A tryptophan lies on a strand in the middle of this site, with acidic loops and a pair of histidines nearby. It belongs to a ricin B lectin domain-containing protein from Aphanomyces astaci, and the binder was an antibody Fv. Nothing here was measured: every structure and outcome is a computed prediction.

Target sequence: MASSVTQLWQLDSSQLLRSTGATSKCVDAYEPENGGTVHLWDCSATNVNQLWTYDSTTKQLRHKTHVDYCLDIGSPTGEAPHLWTCLPTTHADVKNQVFVF

Starting design: VH: EVKLLESGPGLVAPSESLSITCTISGFSVTDRGVSWIRQPPGKGLEWLGVIYGGGNTYFNSLFKSRLSITRDNSKSQVFLEMDSLQTDDTAMYYCAKGEDYEPYDYWGQGTSVTVSS VL: EIVMTQSPKFMSTSIGDRVNITCKATQNVLNRVTWYQQKPGQSPQALIFLASNRATGVPARFTGSGSGTDFTLTINNVKSEDLADYFCLQTLFKEQTFGSGTKLEIK

Modelled complex:
């Protein structure tokens, strides 16, 4: 089941992933590694850590600067959002990287 | 210079708990993942679990119910705790520094744990 | 859970030979495979990362190949110091998996 992230974040026309609860804050990924945490930071379209590409076919959010990595929410509920290598769509855990807007 | 050093109890009685400390220098435990890996005598390597720089932990599903990995960032230490030890938990226990592209580029020398009455 | 099947379990070889050690994943792991060498009494040391890249200081006679599910470590011109156990590791999944290992011995 794809994660219902539209209650938390919206991807805008500048490729920023905005917090719906704090619209001045965007999803920012500073450390590009598997398990790398993401955080909310002041939105800036020139901050390369805050730019995401949504693949409408796979439904994955790929980091625009750190292109090997996708946004990942983990398999268990309650796991903090983080970066992980973008998984092939045939992989069972790809569901942790699928977002519906 | 990156160094990792494991420190453990050596001998543990069956059904008791194990606590091993990995003391780290040369990198920050908040910047890089640290994994625990064990090797029973004469056997292969078993990945036990990891704590990543951001604090997320993942475990080998065979051991998940009895493992805990925690850390003390100010002391540069990572801890492995394992409950309900049995004799087949006898192994050399290693901690290793993880890089996502080049994992476990640095290993500790290991600490031997024997589970025996 | 992903299984990494490593073959052969034992290899007896002569100095100067070429040796192939294979690792097969039950699912696509992309190129996220690392090979380790473990000499007697020592901790493992990385040989090859990202399936084909030699770690710093590793001799050119060690090469890695493969992607997806099938991976090979090749040792050309085996030397006496290559006598060790060899392990593959996949790290694409959150639960990481070592292969069962290959013991390389000299005849």

Numbering runs sequentially along each chain, not by an antibody scheme. The starting design was the first lead, and heavy-chain Y52 and light-chain K94 both rested against that tryptophan, the target's W84.

## Round 1: light-chain L30

In this prediction, light-chain L30->W rendered the binder less sticky toward the target. The leucine, in CDR-L1, had leaned on the target's P88, and the variant could not be placed with confidence. An indole may be too bulky for that small nonpolar contact.

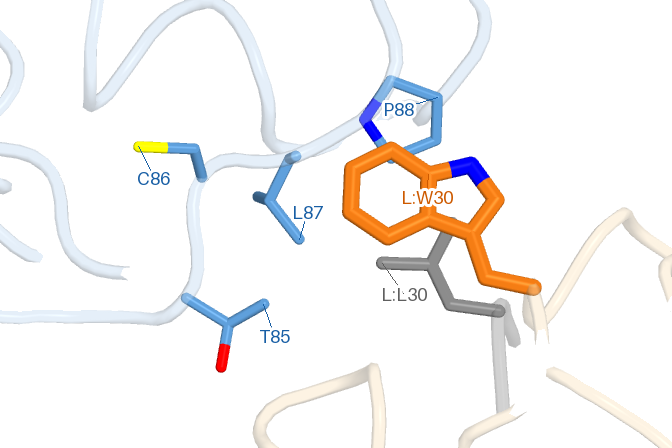
Light-chain L30->W near target T85, L87 and P88, with the old side chain gray, the new one orange and target residues blue. Throughout, dashed lines are the polar contacts of just the one model drawn; the text counts only contacts that most of the models share.

## Round 2: light-chain L30 again

The predicted affinity conferred by light-chain L30->E trailed that of the current lead. The pose was again uncertain. Proline offers a carboxylate no hydrogen-bond donor, so P88 probably prefers a modest hydrophobic neighbor.

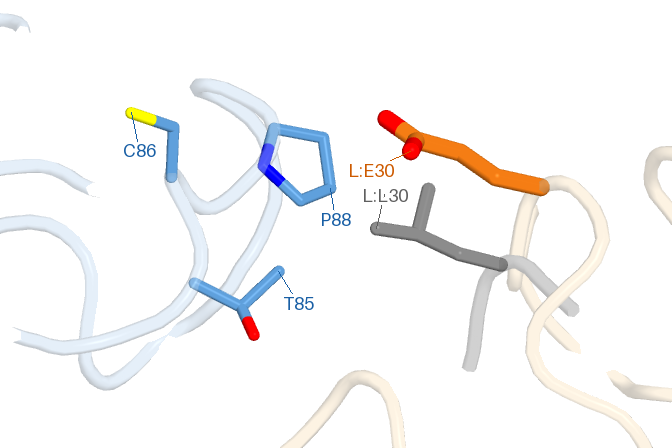
Light-chain L30->E near target T85, C86 and P88.

## Round 3: CDR-H2 and the light chain

Heavy-chain G53->P with light-chain L30->I/R32->G/L92->I versus the current lead: weaker, by prediction. No reliable pose emerged. Glycine removed the side chain that had hydrogen-bonded to target T85, while the isoleucines reshaped residues touching T85, L87 and P88. The blame cannot be divided among them.

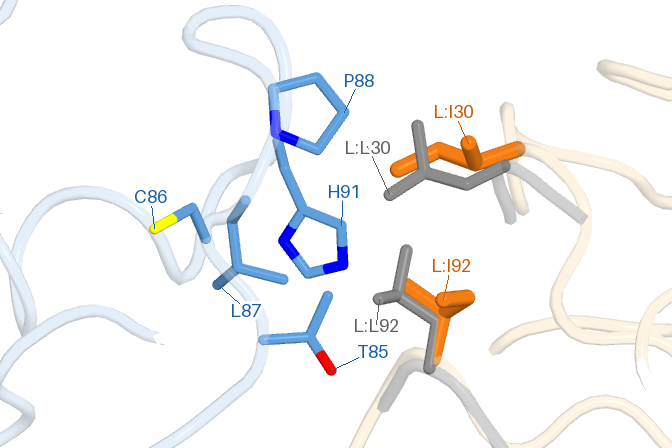
Light-chain L92->I/L30->I, laid onto the earlier pose, near target T85, L87 and P88.

## Round 4: light-chain L92

The modelled interaction made by the light-chain L92->R variant lost strength against the current lead. This CDR-L3 leucine had nestled against target T85 and L87, its backbone hydrogen-bonded to W84. Arginine left the binding mode unresolved, perhaps because a long, charged chain fits that greasy patch poorly.

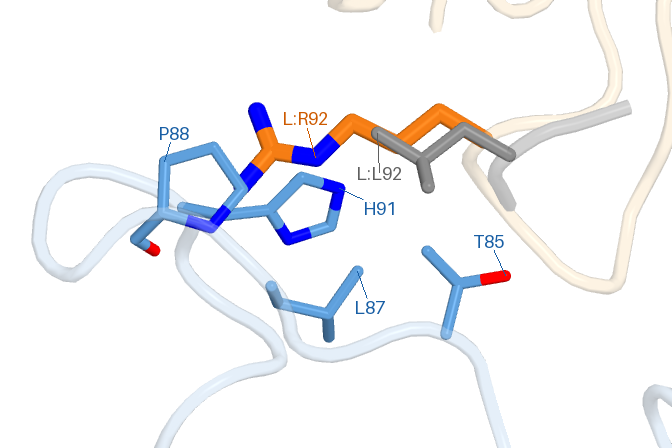
Light-chain L92->R, laid onto the earlier pose, near target T85, L87 and H91.

## Round 5: CDR-L1 and CDR-L3

In this model, light-chain N28->D/R32->K/F93->M/K94->T appeared to leave the binder worse at binding the target. Threonine could not reproduce K94's salt bridge to target D72, but the residues meeting T85 and H91 changed too. With no trustworthy pose, the cause stayed open.

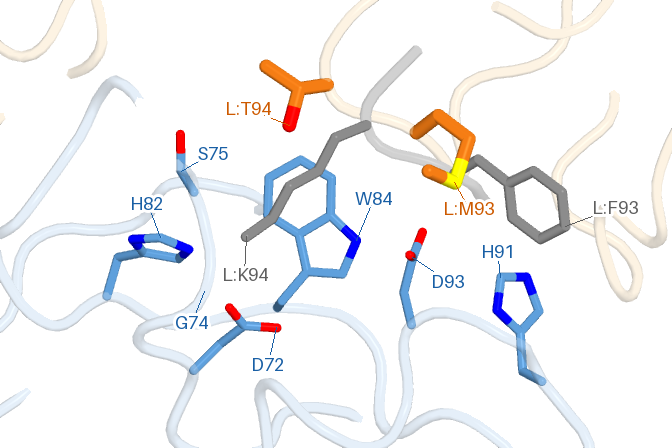
Light-chain K94->T/F93->M near target D72, H82, W84 and H91.

## Round 6: CDR-H1, CDR-H2 and CDR-L3

Heavy-chain D31->N/R32->Q/Y58->Q with light-chain L92->Y rendered the binder less sticky in the prediction. Neutralizing heavy-chain D31 should have eased repulsion from target E31. However, the variant also gave up the tyrosine bonded to target E79 and the leucine beside L87, and it found no convincing placement.

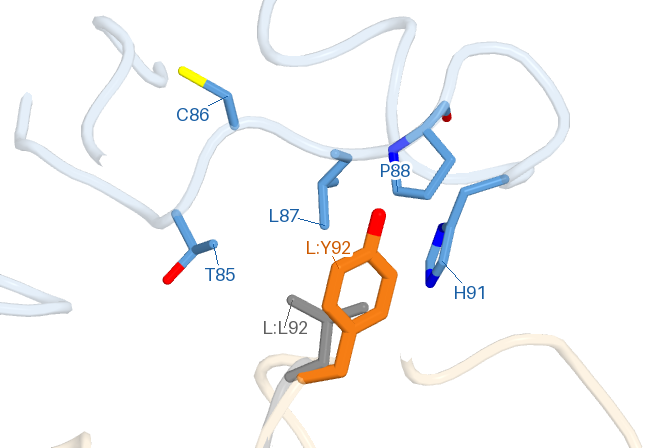
Light-chain L92->Y, laid onto the earlier pose, near target T85, L87 and P88.

## Round 7: light-chain F93

The computed affinity conferred by light-chain F93->W roughly equaled that of the current lead. Phenylalanine had rested on target H91. Tryptophan kept that contact, added a hydrogen bond to it and reached A92. The extra contacts brought no clear benefit, and the replacement was not kept.

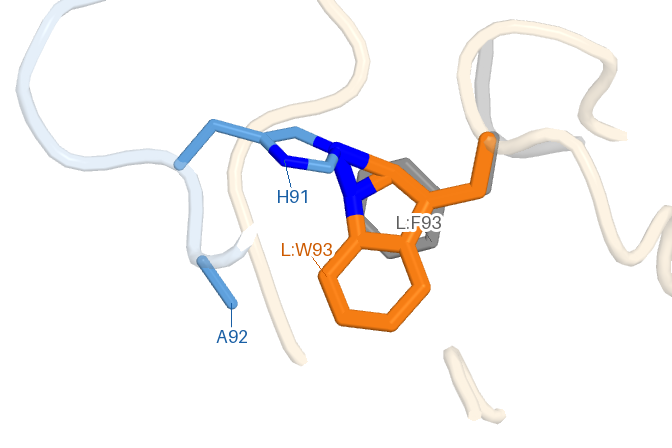
Light-chain F93->W beside target H91 and A92.

## Round 8: light-chain K94

Light-chain K94->V versus the current lead: predicted weaker. Lysine had paired with target D72, hydrogen-bonded to H82 and lain against W84. Valine has neither the reach nor the charge for this, which may explain why its pose was doubtful.

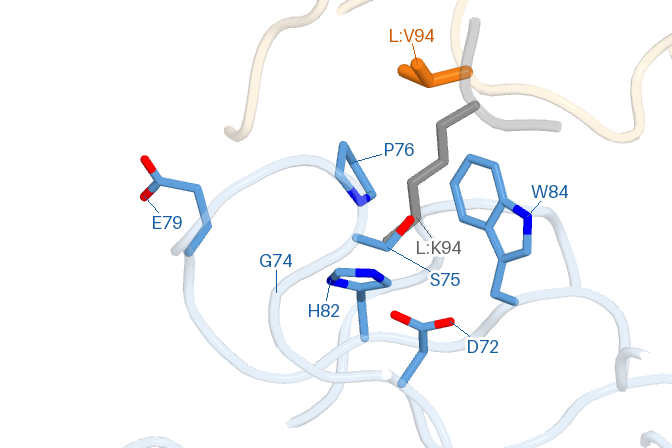
Light-chain K94->V near target D72, H82 and W84.

## Round 9: a loop glycine and three light-chain sites

The predicted interaction made by heavy-chain G53->W with light-chain N28->S/L30->I/L92->E lost strength against the current lead. The glycine had made no lasting target contact. Added bulk there, or a charge facing target L87, could have hurt, but the uncertain structure singled out neither.

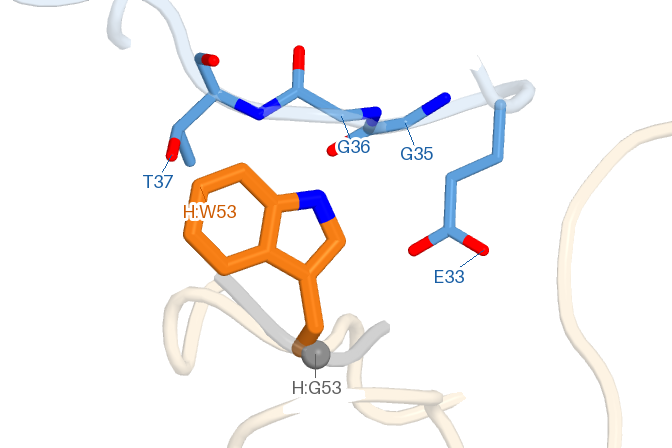
Heavy-chain G53->W, laid onto the earlier pose, near target E33, G35 and T37.

## Round 10: back to light-chain L92

In this model, light-chain L92->F appeared to make the binder worse at binding. Phenylalanine preserved the nonpolar character, yet yielded no dependable pose. Together with arginine, this suggested that the spot beside target T85 and L87 selects for leucine's size and shape.

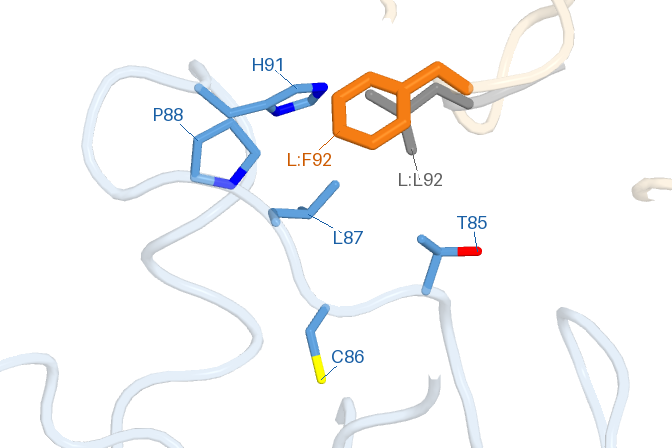
Light-chain L92->F near target T85, L87 and P88.

## Round 11: heavy-chain G54

Heavy-chain G54->N rendered the binder stickier toward the target in the prediction. The CDR-H2 glycine had only grazed target T37, whereas asparagine settled against A80, plausibly filling unused space. Elsewhere, heavy-chain E99 lost its unfavorable closeness to target E33, though heavy-chain D100 gave up close contact with E33 and Y69. This variant became the current lead.

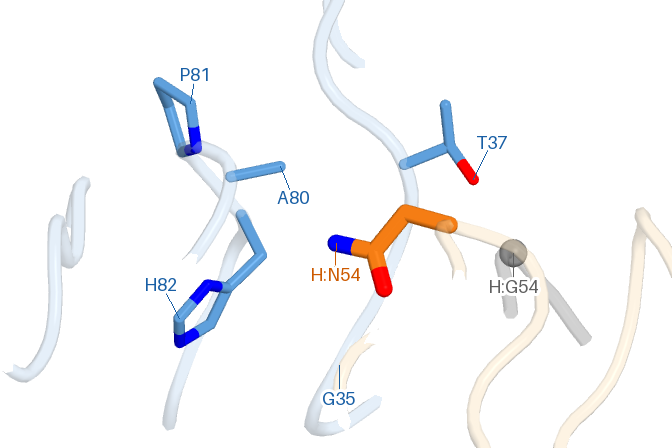
Heavy-chain G54->N near target T37, A80 and P81.

## Round 12: light-chain K94 again

The predicted affinity conferred by light-chain K94->R trailed that of the current lead. Lysine had by now formed salt bridges with both target D72 and E79, alongside its H82 and W84 contacts. Arginine kept the charge, but its placement was unreliable, and the contacts did not explain the loss.

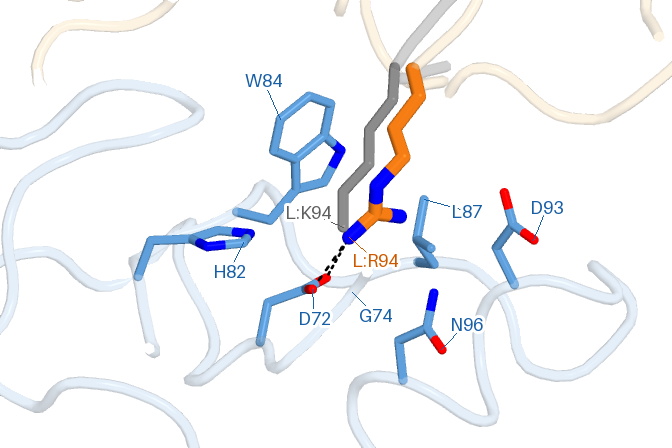
Light-chain K94->R near target D72, H82 and W84.

## Round 13: three glycines and a threonine

Heavy-chain N54->G/E99->T with light-chain R32->G/K94->G versus the current lead: far weaker, as computed. Gone were the asparagine touching target A80, the lysine bridging D72 and E79, and the arginine that now engaged D68, Y69 and T85. No credible pose remained. Stripping two positive charges from an acidic interface probably contributed.

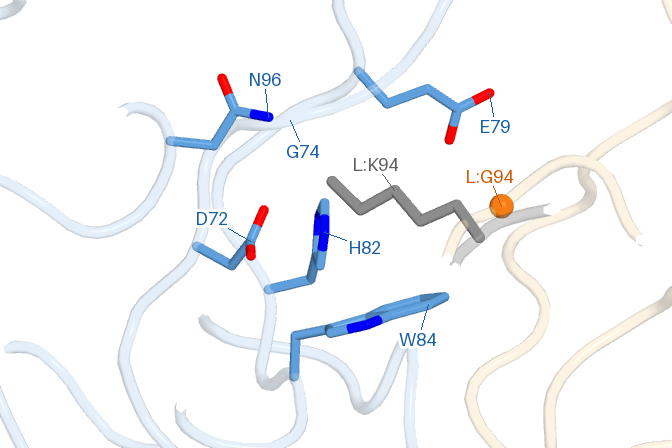
Light-chain K94->G near target D72, E79 and W84.

## Round 14: light-chain F93 again

The modelled interaction made by the light-chain F93->D variant gained greatly over the current lead. Aspartate traded the ring contact with target H91 for a hydrogen bond, and light-chain L92 picked up P88. This came despite a like charge nearby, the target's own D93. Tryptophan had also bonded to H91, so the bond alone seems insufficient; a small, charged partner may suit the histidine better. The variant became the current lead.

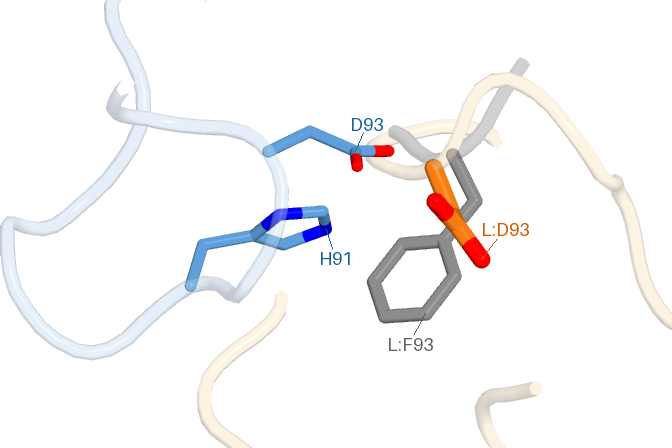
Light-chain F93->D beside target H91 and D93.

## Round 15: heavy-chain Y58

In this model, heavy-chain Y58->V appeared to leave the binder far worse at binding. Tyrosine had lain against target E79 and hydrogen-bonded to it, while valine touched only P76. Heavy-chain Y52 also lost its contact with target N34, and heavy-chain N56 let go of E79 and A80. The tyrosine probably helped seat all of CDR-H2.

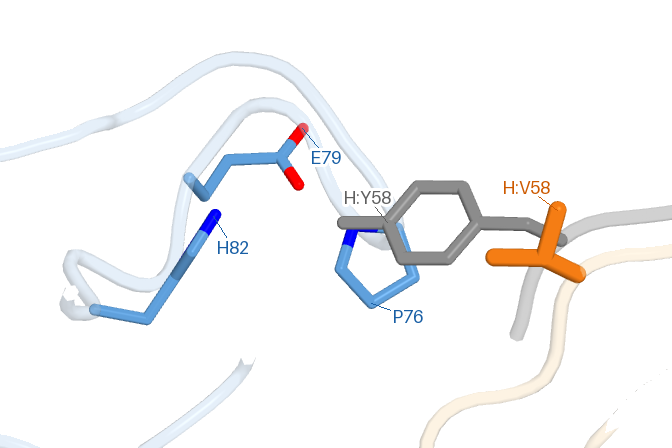
Heavy-chain Y58->V near target P76, E79 and H82.

## Round 16: three heavy-chain loops and CDR-L3

Heavy-chain D31->S/T57->K/E102->N with light-chain K94->R rendered the binder stickier in the prediction. Serine only brushed target E31 and E33, and heavy-chain K57 and N102 made no persistent target contact. Arginine kept D72 and W84 but not the bond to H82.

Elsewhere, heavy-chain R32 met target E31, heavy-chain G33 bonded to E33, and heavy-chain N54 bonded to the P81 backbone. The close approach between light-chain D93 and target D93 disappeared, as did the contacts of heavy-chain Y101 with D68 and light-chain L92 with P88.

Removing two acids and adding a lysine plausibly suited this acidic surface, but no single replacement can take the credit, and K94->R alone had been predicted to hurt. All four were kept.

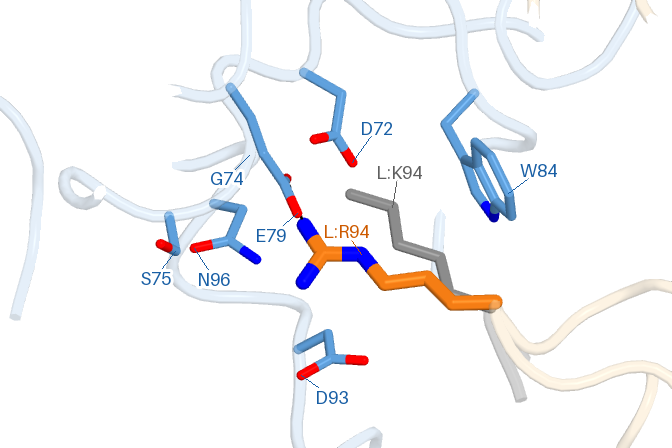
Light-chain K94->R near target D72, E79 and W84.

## What the target wants

The best design overall came from round 16 and was predicted to bind far better than the start, with a confidently modelled interface. It carried heavy-chain D31->S/G54->N/T57->K/E102->N and light-chain F93->D/K94->R.

Final design: VH: EVKLLESGPGLVAPSESLSITCTISGFSVTSRGVSWIRQPPGKGLEWLGVIYGNGNKYFNSLFKSRLSITRDNSKSQVFLEMDSLQTDDTAMYYCAKGEDYNPYDYWGQGTSVTVSS VL: EIVMTQSPKFMSTSIGDRVNITCKATQNVLNRVTWYQQKPGQSPQALIFLASNRATGVPARFTGSGSGTDFTLTINNVKSEDLADYFCLQTLDREQTFGSGTKLEIK

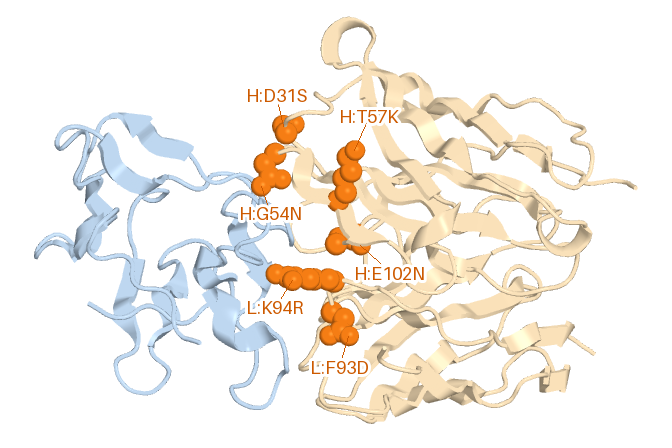
The whole final complex, with the target pale blue, the binder pale orange and side chains that differ from the start as orange spheres.

On the heavy chain, the predictions favor tyrosines at 52 and 58 around target W84, with Y58 also bonding to E79. Asparagines at 54 and 56 met the target backbone at P81 and A80, R32 formed salt bridges with E31 and E33, and Y101 rested on P32 and Y69.

On the light chain, they favor leucines at 30 and 92 against the target's T85, L87 and P88 patch, arginine at 32 for T85, and aspartate at 93 for H91. Position 94 appears to need a long, positive side chain reaching D72 across W84, with arginine succeeding only alongside other replacements.

The predictions argue against bulk or charge at the two leucines, and against shortening heavy-chain Y58 or light-chain residue 94. Less negative charge on the heavy chain may help, but acids need not be avoided where they have a partner such as H91.